Mutating a minibinder against a bacterial cupin domain

The target is a bacterial cupin domain-containing protein: MSSLESKSFSTPDETRRFADKGAAEMVVLAGDTVFKDRFEPGWRWSEHVRPLAGTDTCQSPHLLYVVSGRMHFLMDGGTEGEVGPNEVARIEPGHDAWVVGDDACVLVDFGASATYALPAQRTAGAKA

The starting design is a 63-residue minibinder: SEEEERREALKRYARNQIEELRELIREYRERKARGEASEEDEERFIRRAKRIIKIILQTISLL

Here is the predicted structure of the unmutated complex.
Amino acid sequence: MSSLESKSFSTPDETRRFADKGAAEMVVLAGDTVFKDRFEPGWRWSEHVRPLAGTDTCQSPHLLYVVSGRMHFLMDGGTEGEVGPNEVARIEPGHDAWVVGDDACVLVDFGASATYALPAQRTAGAKA
Amino acid sequence: SEEEERREALKRYARNQIEELRELIREYRERKARGEASEEDEERFIRRAKRIIKIILQTISLL
């Protein structure tokens, strides 16, 4: 496994649709999970993912590169930031996020949990 | 209610995954009918279909 491995998001290992307003194409490369996500205008994690998740806010880390569009992040501690085209950002667990403006946000995420946006059992003692 | 909202979201998600599976099957069958489906294409199709089915079953188990 010390050679070259490549995959295309056109033939992904999984297409992972959100409840609405978007989808992610997933590839697995030697145990690393990479997503290419498309979020439509009006998408918001707390609206379109939280009903499926076992937590009140997104607990996935992200290391992402924005191809087009813009995404706003609200961290649990109150810090906010916005990431746009050709920008790279590291996002820690514990946040909400939403598409900014009328253009879809397309990004590639190298740091998200392999279970990102999948339906999950509520965790013991946690509220969603 | 929050619990009712979650249940509806799970149902909608399962429906979307079923539609994804139907599209995957249709696309594969079209490639095969054109003589453009290699053994690798078939193996990939089976792997992807199995994954979607697993997700559907996992989603249903949460209802």

All structures and binding changes here come from computation, and none has been measured.

1. We begin with Y13F, in the binder's first helix, where the tyrosine rests against target F18, L52 and P119. The mutant is predicted to bind more tightly and becomes the template, the design we compare against and build on. Phenylalanine keeps those neighbors and adds target A19, while binder N16 and Q17 gain hydrogen bonds to the target backbone. This largely nonpolar patch probably has little use for a hydroxyl.

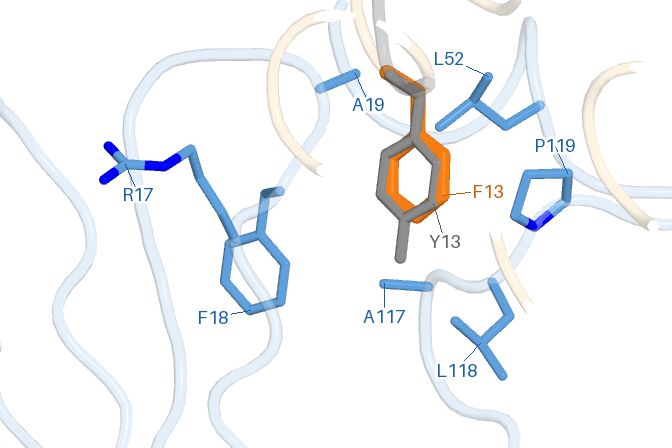
Y13F beside target F18, A19, L52 and P119, with the old side chain gray, the new one orange and target residues blue. Each close-up shows one of several predicted models, with close polar atoms joined by dashes; the text follows the consensus of the predictions, so the two can differ.

2. Further along that helix, we try E20L. The glutamate touches target T15 and forms a salt bridge with target R17. The mutation is computed to be favorable, so we keep it. Leucine lies against the same strand residues without the charge. An arginine has a long hydrocarbon stem, and covering it may be worth more here than pairing with its tip.

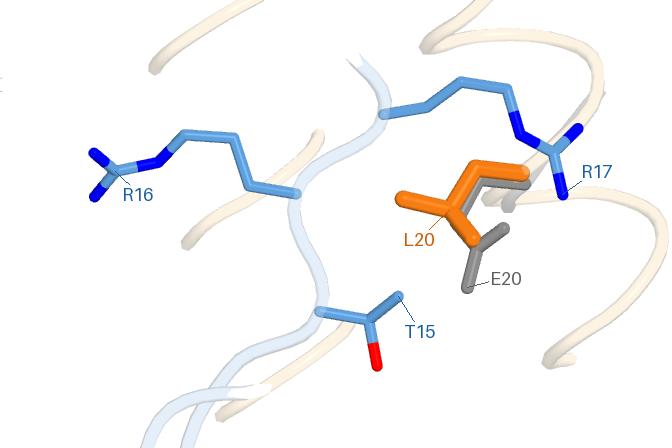
E20L with target T15, R16 and R17.

3. Now take F13L, where the ring contacts target F18, A19, L52, L118 and P119. This mutant is a better predicted binder and takes over as the template. Leucine retains only F18, A19 and P119, but binder R12 gains a salt bridge to target D20, and binder L20 reaches target R16. Perhaps a smaller side chain lets the helix settle more comfortably.

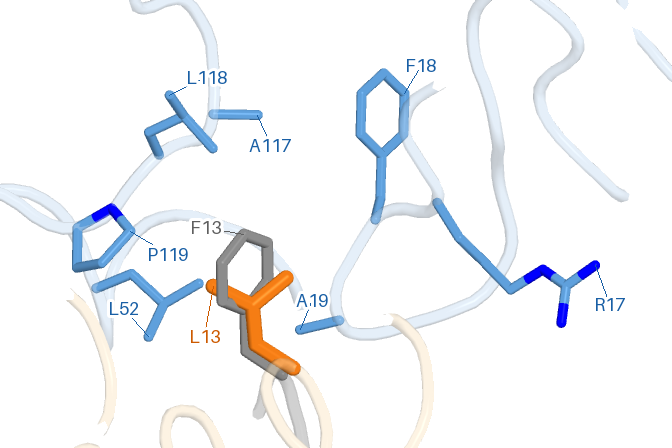
F13L with target F18, A19, L52, L118 and P119.

4. Q17N shortens a binder glutamine that hydrogen-bonds to the backbone of target R17. It is predicted to stabilize the complex, and we carry it forward. Asparagine preserves the bond and also nestles against that arginine, suggesting that the shorter amide suits the gap. Some contacts fall away elsewhere, including that of binder I55 with target L118.

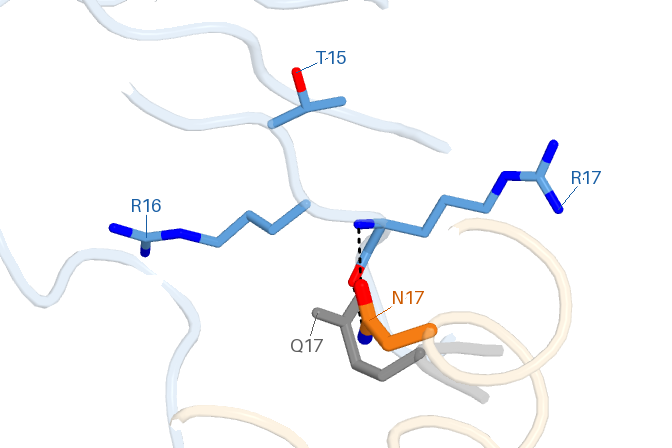
Q17N with target T15, R16 and R17.

5. Near the start of the first helix, we make R6T. The arginine leans on target P51 and hydrogen-bonds to the backbone of target L52. Predicted binding is essentially unchanged, and the template stays. Threonine still touches P51 and bonds to its backbone instead, so a small polar residue seems able to do a similar job.

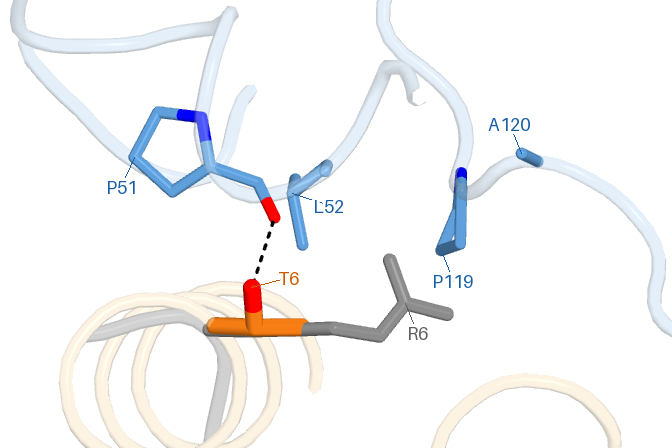
R6T with target P51 and L52.

6. We move to the second helix for R44Y, replacing an arginine that sits against target T11. The mutation is computed to be neutral, so we leave it behind. Tyrosine holds that contact and adds a hydrogen bond to the backbone of target P12, while binder R48 loses touch with that proline. The gain and loss may cancel.

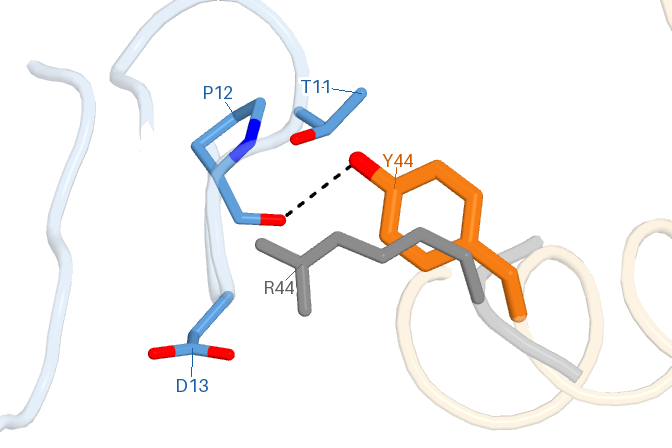
R44Y with target T11, P12 and D13.

7. Consider A9R+N16D+E23P, all in the first helix. Binder A9 touches target L52; N16 lies against target R17 and hydrogen-bonds to the backbone of F18 and A19; E23 forms a salt bridge with that same arginine. The combination is predicted to impair binding severely, and we discard it. No reliable bound arrangement emerges. Arginine could crowd the interface, aspartate lacks asparagine's hydrogen-bond donor, and proline disrupts helices, but we cannot separate their effects.

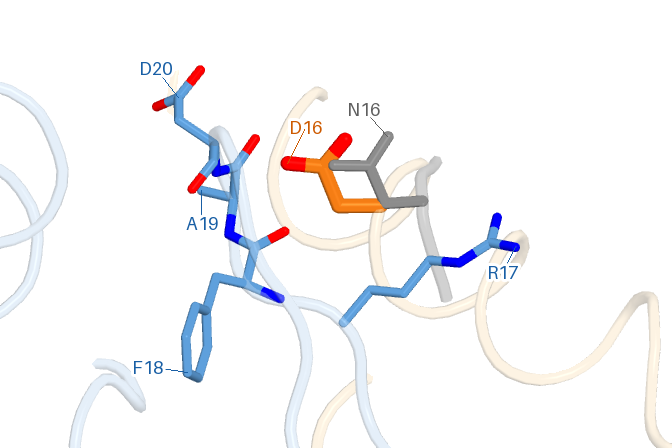
N16D with target R17, F18 and A19, the mutant overlaid on the template's pose.

8. With R48K, we replace a second-helix arginine that contacts target P12 and hydrogen-bonds to target T15. The mutant is predicted to bind about as well as the template, which we retain. Lysine only grazes target P12, D13 and T15, so the arginine's hydrogen bond appears dispensable.

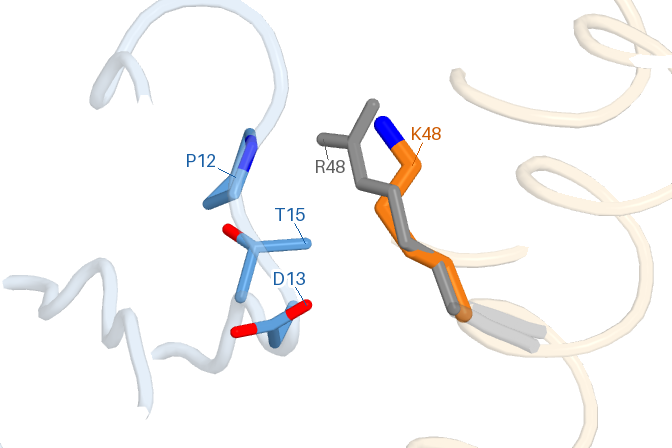
R48K with target P12, D13 and T15.

9. Here we combine L13F+R44Q+I46K. Binder L13 meets target F18, A19 and P119, R44 meets target T11, and I46 has no consistent partner on the target. The mutant is a poorer predicted binder and is dropped. Phenylalanine regains target L52 and L118, glutamine bonds to the backbone of T11, and lysine stays off the interface. Binder R12 loses contact with target D20. Undoing F13L is a plausible cause, though the other mutations may contribute.

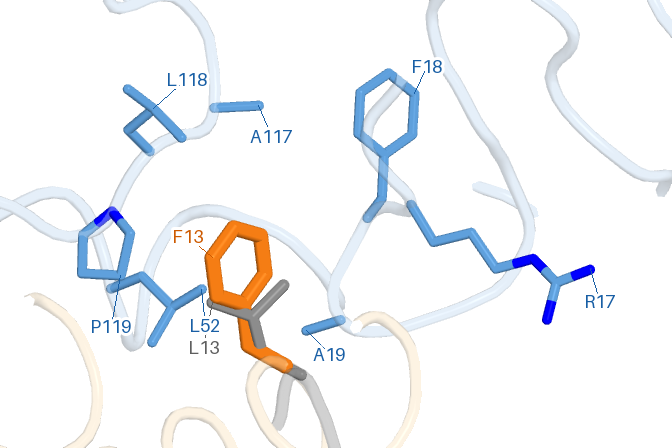
L13F with target F18, A19, L52, L118 and P119.

10. E23D shortens the binder glutamate that pairs with target R17. We see no real change in predicted binding, and the template stands. Aspartate makes the same salt bridge, presumably because the flexible arginine can meet an acid of either length.

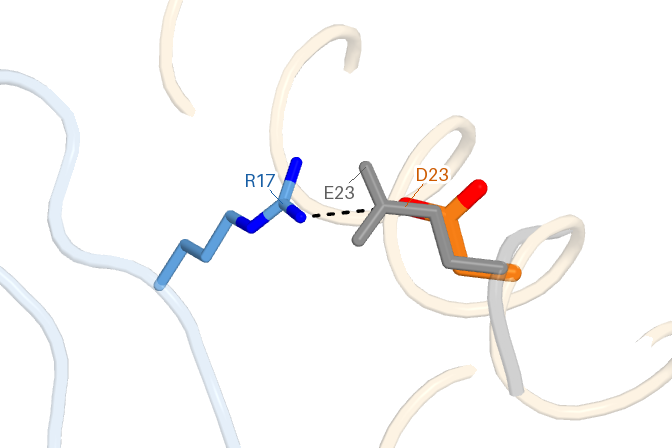
E23D with target R17.

11. R48F puts a ring in place of the binder arginine that touches target P12 and bonds to T15. It is predicted to destabilize the complex, so we pass it over. Phenylalanine lies along target T11, P12 and D13, away from T15. Since lysine gives up the hydrogen bond at no apparent cost, the trouble is more likely a rigid, bulky ring on this rather polar stretch.

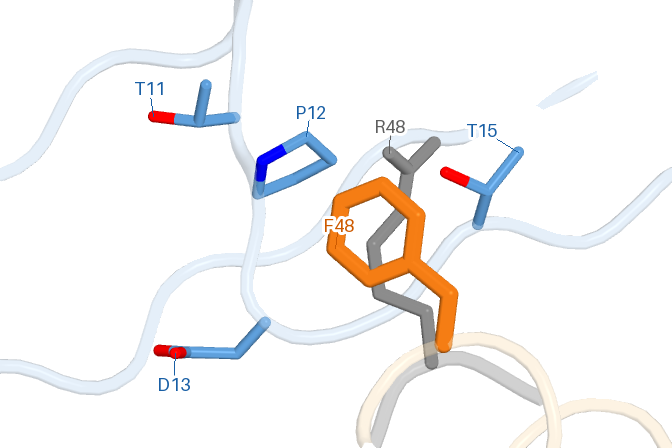
R48F with target T11, P12, D13 and T15.

12. In R6F+L13E+R48F, we replace the binder residues facing target P51 and L52, the F18 and P119 patch, and P12 and T15, respectively. The set is computed to be strongly unfavorable and is not kept. The model cannot place this binder with any certainty. R48F already carries a predicted cost, and a charge in the nonpolar patch could well add to it, but neither L13E nor R6F is tested alone.

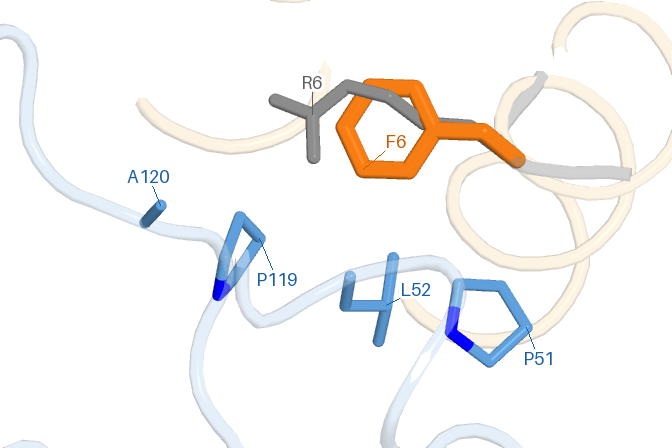
R6F with target P51 and L52, the mutant superimposed on the template's pose.

13. R44S trims back the binder arginine beside target T11. Predicted binding holds about level, and we stay with the template. Serine hydrogen-bonds to the backbone of target P12, binder R47 picks up a salt bridge with target D13, and binder R48 loses its bond to T15. This edge of the interface seems to accept several arrangements.

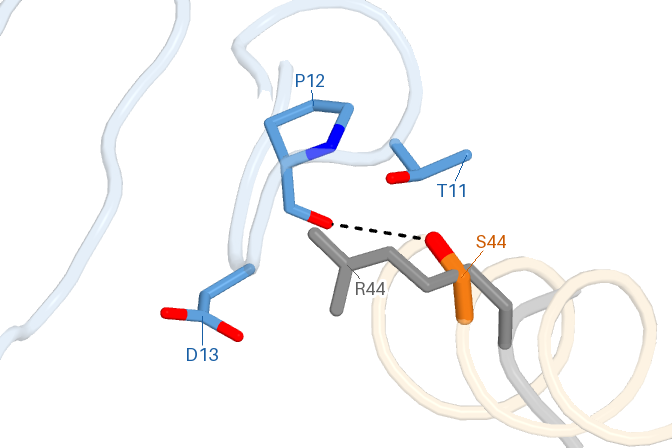
R44S with target T11, P12 and D13.

14. L13Y restores the starting residue where leucine contacts target F18, A19 and P119. The mutant is predicted to bind much more weakly, and leucine stays. Tyrosine keeps those partners and even hydrogen-bonds to the backbone of target A117, while binder L20 loses target R16. The contacts hardly explain so large a drop, though the longer side chain may keep the helix from seating well.

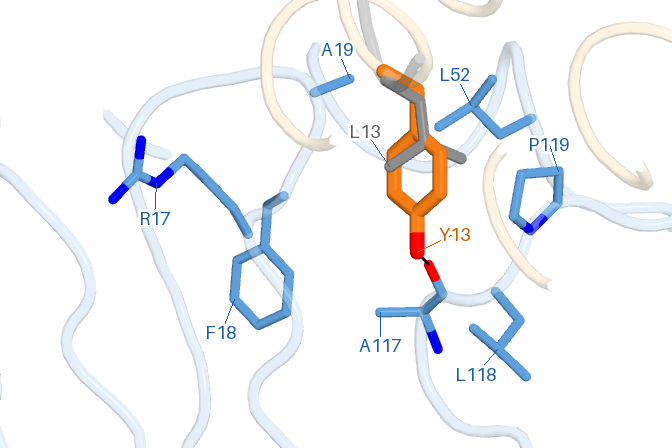
L13Y with target F18, A19, A117 and P119.

15. Our next mutant is R6T+R48M+I52L. Binder R6 engages target P51 and L52, R48 engages target P12 and T15, and the binder's own I52 just brushes T15. Together they are predicted to improve binding, giving us a new template. Threonine again bonds to the backbone of P51, methionine lies across P12 and T15, and leucine reaches target R16. Binder I55 also regains target E14. R6T alone is computed to be neutral, so a closer nonpolar fit along the second helix is a reasonable guess, without crediting any single mutation.

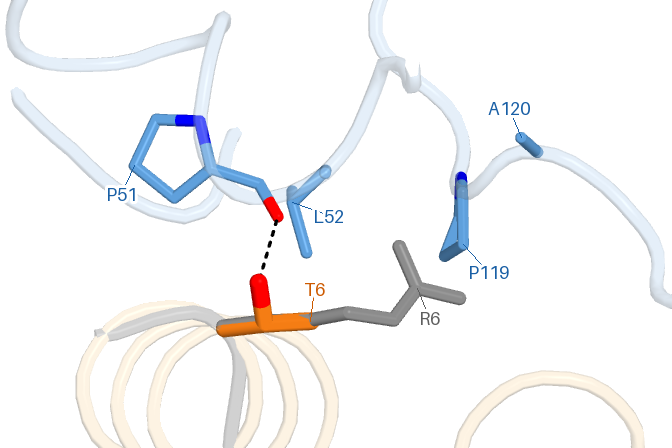
R6T with target P51, L52, P119 and A120.

16. L13W places tryptophan where the binder's leucine meets target F18, A19 and P119. This is a far poorer predicted binder, and we set it aside. Tryptophan extends to target L52, A117 and L118 and bonds to the backbone of R17. Yet binder L10 loses target P119, and binder R12 loses A19 and D20. The large ring probably makes its contacts at its neighbors' expense.

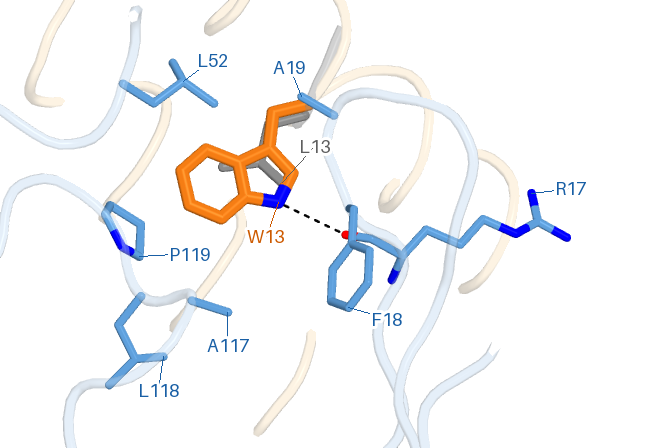
L13W with target R17, F18, A19, L52, A117, L118 and P119.

The best design overall is mutant 15, which carries R6T+Y13L+Q17N+E20L+R48M+I52L relative to the start. It is predicted to bind far more tightly than the starting design, and its interface is modelled with confidence.

Its sequence is: SEEEETREALKRLARNNIELLRELIREYRERKARGEASEEDEERFIRMAKRLIKIILQTISLL

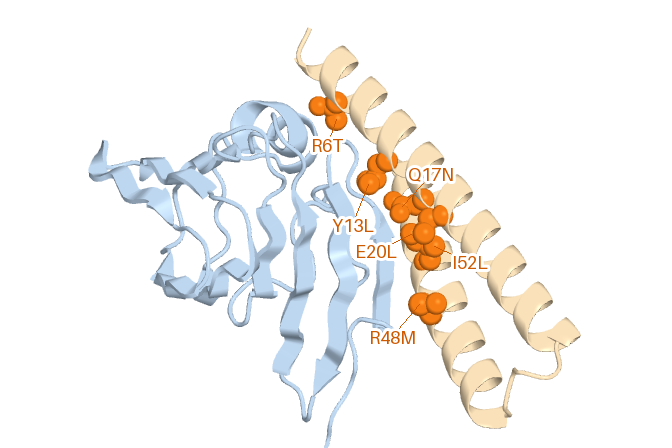
The whole final complex, with the target pale blue, the binder pale orange and side chains that differ from the start as orange spheres.

So what does this target want? The predictions favor a compact hydrophobic residue at binder position 13, facing target F18, A19 and P119: leucine leads phenylalanine, while tyrosine and tryptophan do much worse. Binder A9 and L10 cover target L52 nearby. Along the target strand, the predictions favor asparagine at binder position 17 for a backbone hydrogen bond and leucine at 20 against T15, R16 and R17. Binder N16 adds backbone bonds, R12 pairs with target D20, and either acid at 23 pairs with target R17, though we never test these residues' necessity singly.

On the second helix, the predictions favor a flexible chain over phenylalanine at binder position 48, with methionine there and leucine at 52 supported only as part of a combination. Positions 6 and 44 look tolerant, the first accepting arginine or threonine and the second arginine, tyrosine or serine. The clearest things to avoid are aromatic rings at 13 and 48. A charge at 13 and a proline within the helix are also suspect, although we see them only alongside other mutations.